# Fitting a minibinder to an Hpt domain

The binder covers a mostly helical surface of an Hpt domain-containing protein from Eubacteriales, where exposed aromatic side chains lie among charged ones. All structures here are computed, and each effect on binding is estimated from those models rather than measured.

Target: MSLYKFYRAIDGDFEAACRRFYNENMLQKFLIRFLDEPCCAELNDALGRHDRDAAIKAVHTLTGQARSFGFIRLEKKSAALLQALRGNRDEEITELRYEVTAEYIGIVQAIRSLASELGIFM

Starting minibinder, 80 residues: MRRRSFRESKLINSPADIRAFFELYNYVRRTLRELESELADLESDSDDSDESEREDLRDDIYFYRTRAHMLERAREDSLQ

Structure prediction before any mutation:
């Protein structure tokens, strides 16, 4: 399975991600490790508890990770959620939470498909 | 004969993998240190005209800190 096919599936920036992770081999290894990152779960837990500061921290981390990996759609959506949280814009927070979570799930499913084709069991 | 866990051995497959990882790790950490030093210099100068520049540096620092954390966790897992 090529990383090119993965990045096309998520409409991501493959070349930027390769540069940020040195080469394709490192990028592939870190994509698999992304499945273990807790920040999306932490974001949703913080929002459920109404802990705005914890939500800001989690979504800020998620935005930086999305930028590193070239997850263009996730980066845009999570950055917008970060700004809505900083501005206390509750209607936007509710809408963007859904959009971030949906994009994240799509990326995770695509990574699991990549891992499966490489013979990596999760 | 011992076998490494699959996860622990993923970044240390070969000498080339080790070199690539540490080149990346050292670059990210050096860049973060440089950005933090630059921000510290701007913050010690209380000129208000620098606020946009300080904000840009804070964003860059946060980006590199995020990368550094991912790399540090990978390093720790590989050295067990």
């Amino acid at each position: 399975m090529s990383l090119y096919k993965f990045y096309r599936a998520i409409d991501g920036d493959f070349e930027a991600a390769c540069r940020r992770f040195y080469n394709e081999n490192m990028l592939q290894k870190f994509l698999i490790r992304f499945l273990d990152e807790p920040c999306c779960a932490e974001l949703n837990d913080a929002l459920g508890r109404h802990d705005r500061d914890a939500a800001i921290k989690a979504v800020h981390t998620l935005t930086g990770q999305a930028r590193s990996f070239g997850f263009i759609r996730l980066e845009k959506k999570s950055a917008a959620l970060l700004q809505a949280l900083r501005g206390n814009r509750d209607e936007e927070i509710t809408e963007l939470r859904y959009e971030v979570t949906a994009e994240y799930i799509g990326i995770v499913q695509a990574i699991r498909s990549l891992a499966s084709e490489l013979g990596i069991f999760m | 004969m011992r076998r490494r866990s699959f996860r622990e051995s993923k970044l240390i497959n070969s000498p080339a993998d080790i070199r690539a990882f540490f080149e990346l790790y050292n670059y990210v950490r050096r860049t973060l240190r440089e950005l933090e030093s630059e921000l510290a210099d701007l913050e010690s100068d209380s000129d208000d005209s620098d606020e946009s520049e300080r904000e840009d540096l804070r964003d860059d620092i946060y980006f590199y800190r995020t990368r550094a954390h991912m790399l540090e966790r990978a390093r720790e897992d590989s050295l067990q």

The binder's helix 2 lies against target F21, Y22, N25 and K29. Its helix 3 runs from target H60, past G64 to F69, toward F30 and R33. Substitutions are always in the binder, and each mutant is made from and compared with the incumbent, the best design so far.

## Helices 2 and 3

E23F/F63Y/R73Y weakens predicted binding. F23 still lies against target Y22 but cannot hydrogen-bond to it as E23 does, and Y73 gives up a salt bridge with target E37 to rest on target R33. Y63 keeps target R67 and S68 while exchanging R20 for G64. The lost polar bonds may explain the decline.

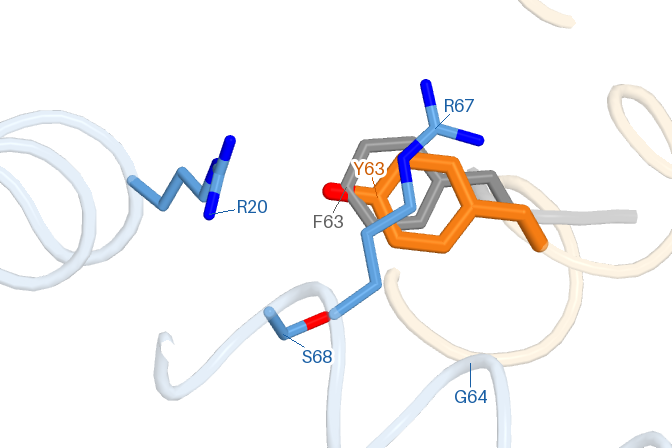
F63Y near target R20, G64, R67 and S68, with the old side chain gray, the new one orange and target residues blue. In every panel, a dashed line is a polar contact in that particular model; the text follows the consensus of the predictions, so the two can differ.

With R7S/Y62K/M70L, predicted binding is much weaker. The pose changes, and none of the new residues holds a steady contact. R7 only grazes target D36 in the incumbent, so the likelier losses are Y62, against target H60 and T61, and M70, against target Q65 and F69.

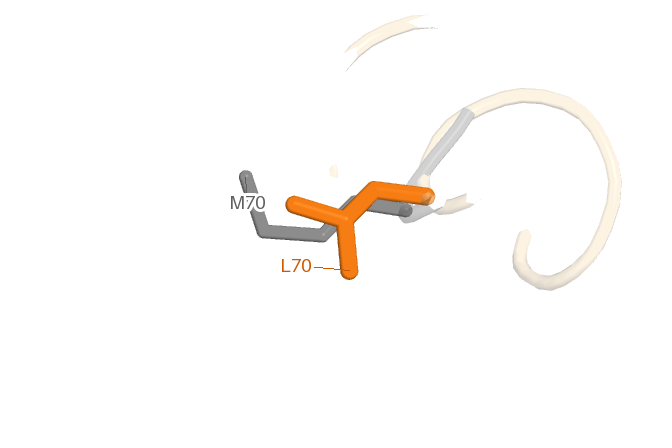
M70L, with the old binder laid onto the new pose and no target residue close enough to draw.

L24Y/F63A also makes predicted binding far weaker, and no reliable complex emerges. L24 normally nestles against target F21 and Y22, where tyrosine may be too bulky. Alanine removes the ring that covers target R20, R67 and S68.

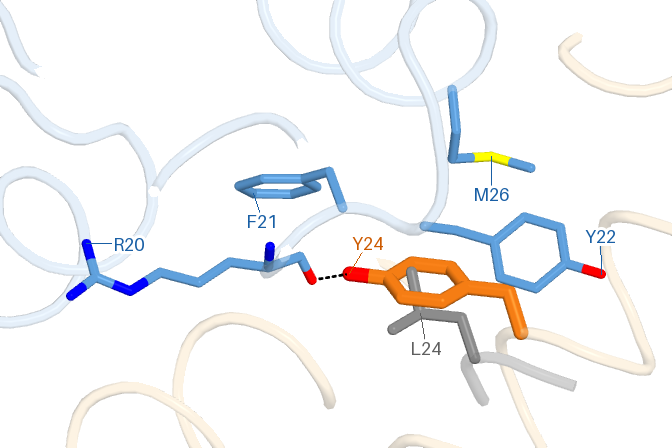
L24Y beside target R20, F21, Y22 and M26.

Predicted binding falls sharply for F21Q/Y62F/R73I, again without a trustworthy pose. The substitutions remove a ring that meets target F30, a hydroxyl that probably supplies the bond to the target T61 backbone, and the charge paired with target E37. Their separate costs are unknown.

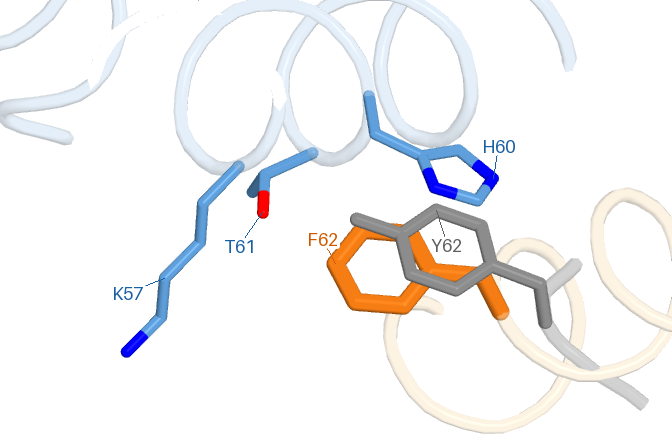
Y62F beside target K57, H60 and T61.

## Helix 1 and the target's central helices

F6Y/F63Y strengthens predicted binding and becomes the incumbent. F6 only brushes target I120, whereas Y6 settles against target I32, D36 and M122, hydrogen-bonding to D36 and the I32 backbone. Its own backbone pairs with target F121, and that of binder R4 with target G119, so the binder's N-terminus now holds the target's C-terminal tail. Y63 again covers target G64, R67 and S68. The new contacts point to Y6, a ring with a polar tip, though neither substitution is tested alone.

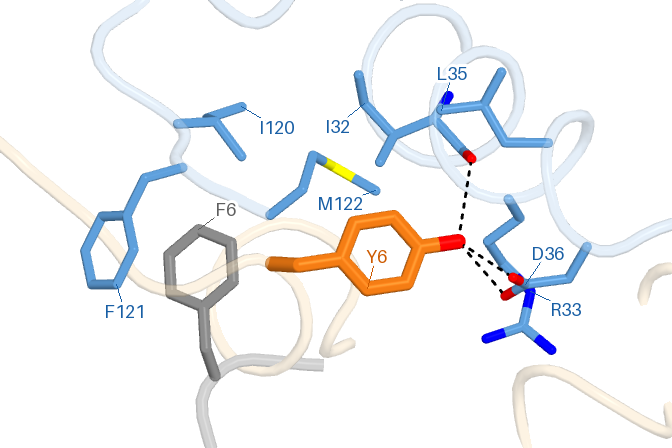
F6Y among target I32, D36, I120, F121 and M122, with the old binder laid onto the new pose.

S9V/D60E/Y63Q leaves predicted binding much weaker. Q63 retains only target R67, V9 loses the serine's contact with target I120, and E60 finds no steady partner. Binder R4 also releases target G119. Glutamine probably cannot replace the ring's flat face over target G64 and S68.

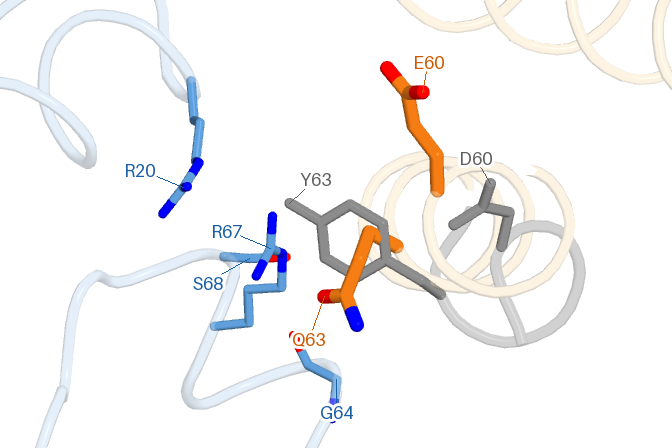
Y63Q and D60E near target R20, G64, R67 and S68.

For K10D/E23L/D77R, predicted binding is weaker. The charges trade partners: binder position 10 now pairs with target R33 instead of D36, and position 77 with D36 instead of R33. L23 stays against target Y22. R77 sits near the like charge of R33, but so does the original K10, so the decline may owe more to Y6 losing its bond to the target I32 backbone.

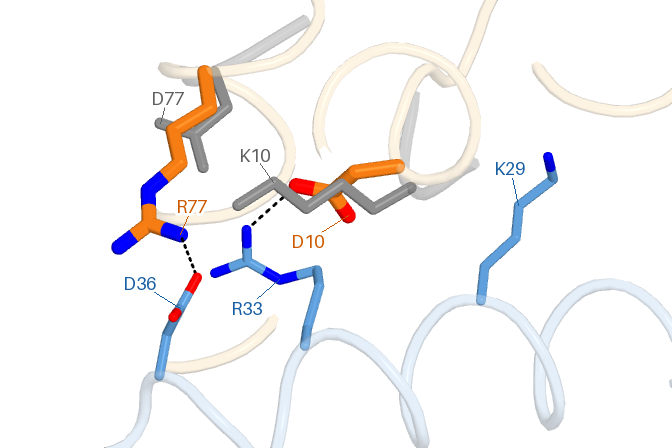
K10D and D77R near target K29, R33 and D36.

I12H/Y63R greatly weakens predicted binding, and the placement of the binder becomes uncertain. Histidine puts a polar ring where I12 touches target F30. Arginine at 63 would bring positive charge beside target R67, a plausible source of repulsion.

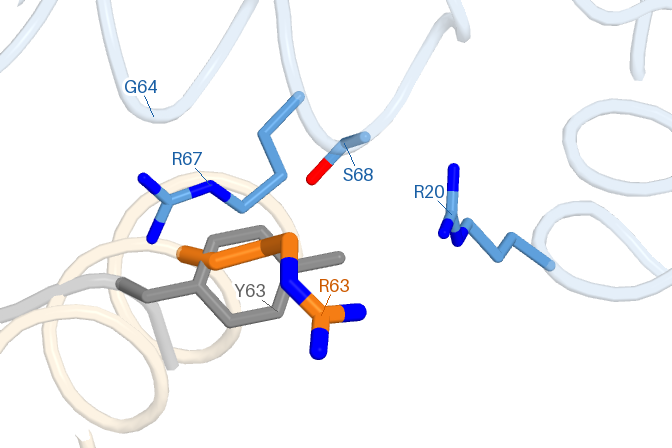
Y63R beside target R20, G64, R67 and S68.

Predicted binding weakens with S5G/E23A/M70I. G5 hardly reaches target F121, which the serine contacts, while A23 still touches target Y22. I70 meets target F30 instead of Q65 and F69. Since L70 also lacks those contacts, methionine's long, unbranched chain may suit this spot.

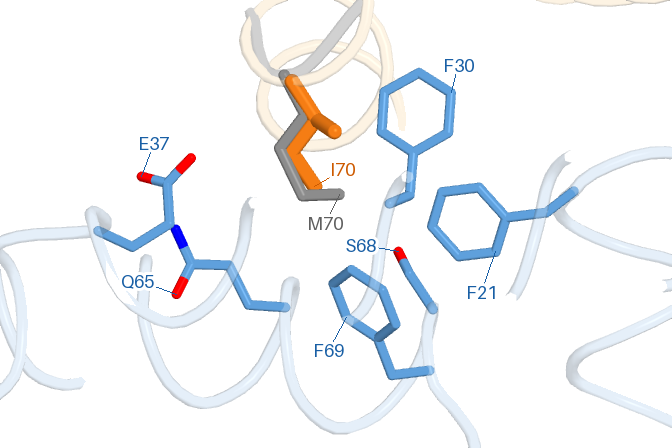
M70I among target F21, F30, E37, Q65, S68 and F69.

## Around target R67 and R86

Y27F/E55Q/D60E gives stronger predicted binding, and the incumbent now carries these substitutions alongside F6Y/F63Y. E60, a carbon longer than aspartate, turns a glancing contact with target R67 into a salt bridge, and binder D59 comes to rest against target H60. Q55 just grazes target R86, while position 27 has no steady contact before or after. The bridge is a plausible cause, but E60 does not form it in the Q63 mutant, so it seems to depend on its surroundings.

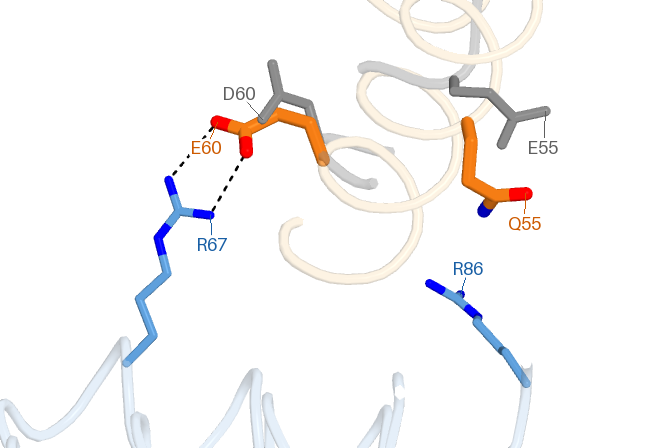
D60E and E55Q near target R67 and R86.

## From the target's tail to Y22

Y6Q/I12R makes predicted binding weaker. Q6 keeps just a faint contact with target F121, losing I32, D36 and M122, and binder R3 and R4 loosen from the tail. R12 leaves target F30 and only skims K29. Hydrogen-bonding ability without the ring appears insufficient at position 6.

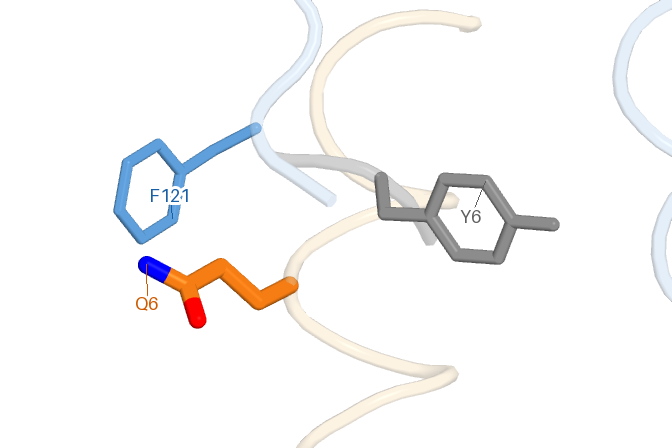
Y6Q near target F121, with the old binder laid onto the new pose.

With D17I/E23D, predicted binding drops steeply and no dependable pose is found. Isoleucine can make neither the hydrogen bond to target N25 nor the salt bridge with target K29 that D17 provides. D23 shortens the side chain against target Y22. Because even alanine at 23 preserves a pose, D17I is the likelier cause.

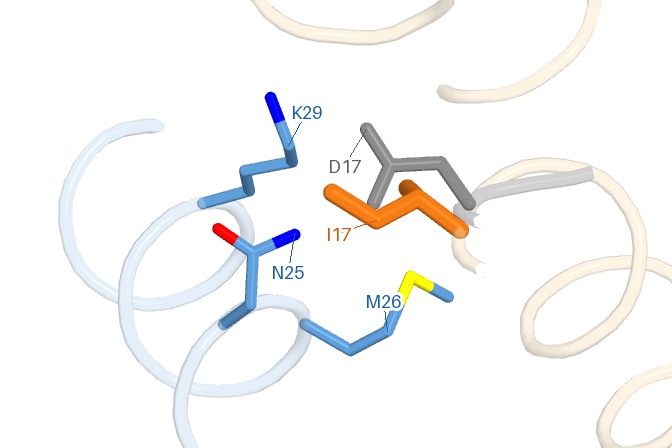
D17I near target N25, M26 and K29, with the mutant laid onto the earlier design's pose.

## Helix 3 and the N-terminus

E23Q/R73K/A74G weakens predicted binding. Q23 adds a hydrogen bond to target Y22, but K73 loses the bridge to target E37 while remaining near the positive R33. Without alanine's methyl group, G74 scarcely meets target F30 and R33, and glycine may also destabilize the helix.

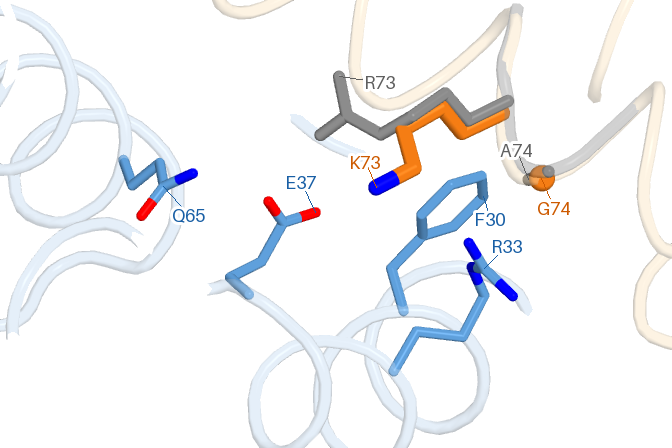
R73K and A74G near target F30, R33, E37 and Q65.

Predicted binding is far weaker for D59F/Y63F/R73E. F59 abandons a hydrogen bond to target H60 and a salt bridge with target R86, and E73 faces target E37 with like charge. F63 returns to its starting contacts, target R20, R67 and S68. The broken charge pairs seem the simplest explanation.

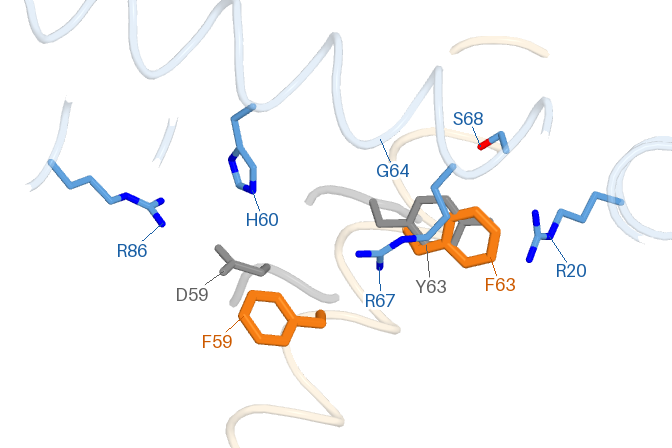
Y63F and D59F near target R20, H60, G64, R67, S68 and R86.

R4E/S9E/Y63W brings a large loss in predicted binding. E9 gains hydrogen bonds to target Q28 and K29, but E4 releases target G119 and I120. W63 touches only target R67, and both the bridge from binder E60 and the contact of binder D59 with target H60 disappear. The larger ring may fit poorly here.

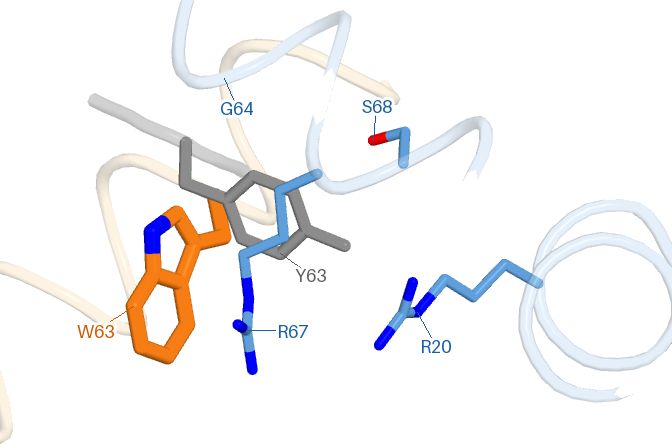
Y63W beside target R20, G64, R67 and S68.

After A74L/D77N, predicted binding is much weaker. L74 meets target F30 and R33 as alanine does, while neutral N77 touches R33 without the salt bridge. Binder R4 and S9 slip on the tail, perhaps because the bulkier leucine shifts the binder.

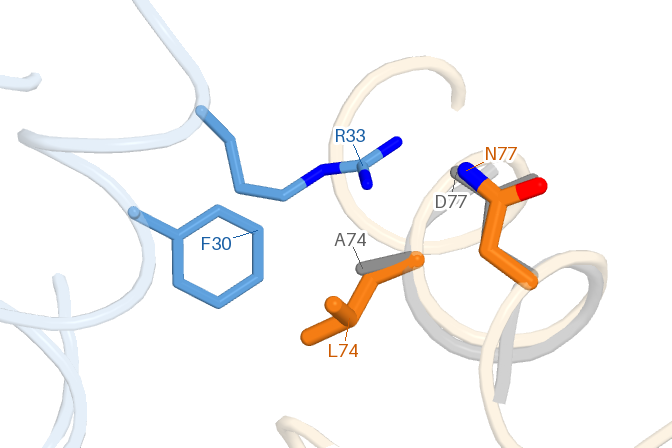
A74L and D77N against target F30 and R33.

S9E/Y62Q/Y63S weakens predicted binding severely. Q62 retains target H60 but loses the hydrogen bonds to target K57 and T61. S63 bonds to target S68 yet uncovers G64, and E9 has no steady partner. Small or flexible polar residues seem poor replacements for these neighboring rings.

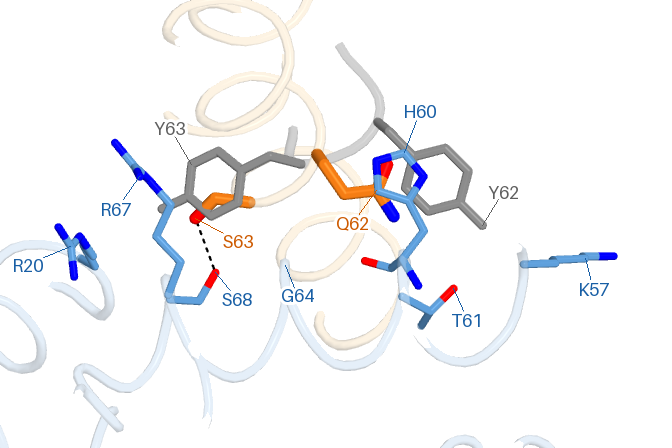
Y63S and Y62Q near target K57, H60, T61, G64, R67 and S68.

K10E/D17E/M70Q yields far weaker predicted binding and no credible pose. E10 reverses the charge paired with target D36, E17 lengthens the acid serving target N25 and K29, and Q70 puts an amide against target F69. Any of these could be responsible.

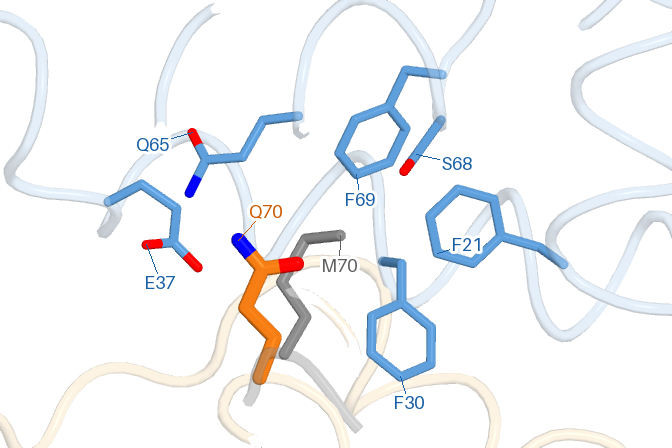
M70Q near target F30, Q65 and F69, with the mutant laid onto the earlier design's pose.

For R3W/Y6F, predicted binding is much weaker. W3 spreads over target I32, I120 and M122, but F6, lacking the hydroxyl, loses target D36. The backbone bonds from binder positions 4 and 6 to the tail vanish too. This supports a role for the hydroxyl, although tryptophan may itself displace the segment.

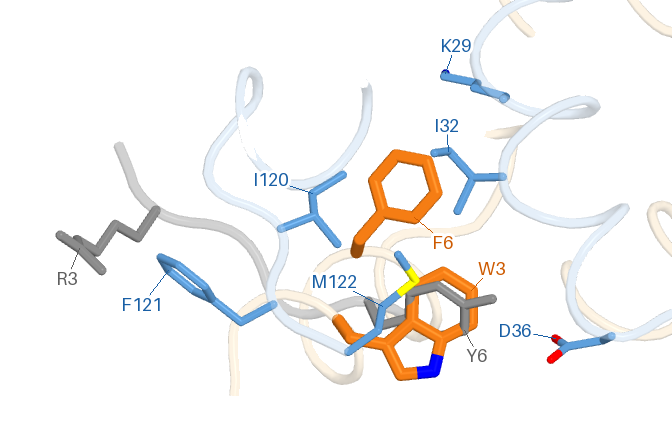
Y6F and R3W near target I32, D36, I120, F121 and M122, with the old binder laid onto the new pose.

## What the target wants

The best design carries F6Y/Y27F/E55Q/D60E/F63Y. Its modelled interface is confident, and its predicted binding is far stronger than that of the start.

Final sequence: MRRRSYRESKLINSPADIRAFFELYNFVRRTLRELESELADLESDSDDSDESERQDLRDEIYYYRTRAHMLERAREDSLQ

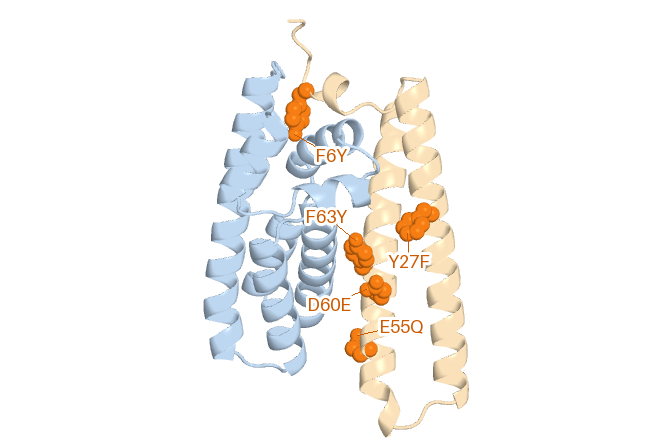
The final complex, with the target pale blue, the binder pale orange and side chains that differ from the start as orange spheres.

The predictions favor tyrosine at binder position 6, against target I32 and D36, with the backbone of positions 4 and 6 paired to the target's tail. They also favor tyrosines at 62, for target K57, H60 and T61, and at 63, over target G64, R67 and S68. Nonpolar contacts come from binder L24 at target F21, M70 at target Q65 and F69, and I12, L71 and a small A74 around target F30.

Around these, the models prefer matched charges: binder K10 with target D36, D17 with K29, D59 with R86, E60 with R67, R73 with E37 and D77 with R33. Since every mutant combines substitutions, these preferences remain inferences. The predictions argue against breaking those pairs, replacing the tyrosines, putting a branched or polar residue at 70, moving away from alanine at 74, or gaining local contacts at the expense of the hold on the target's tail.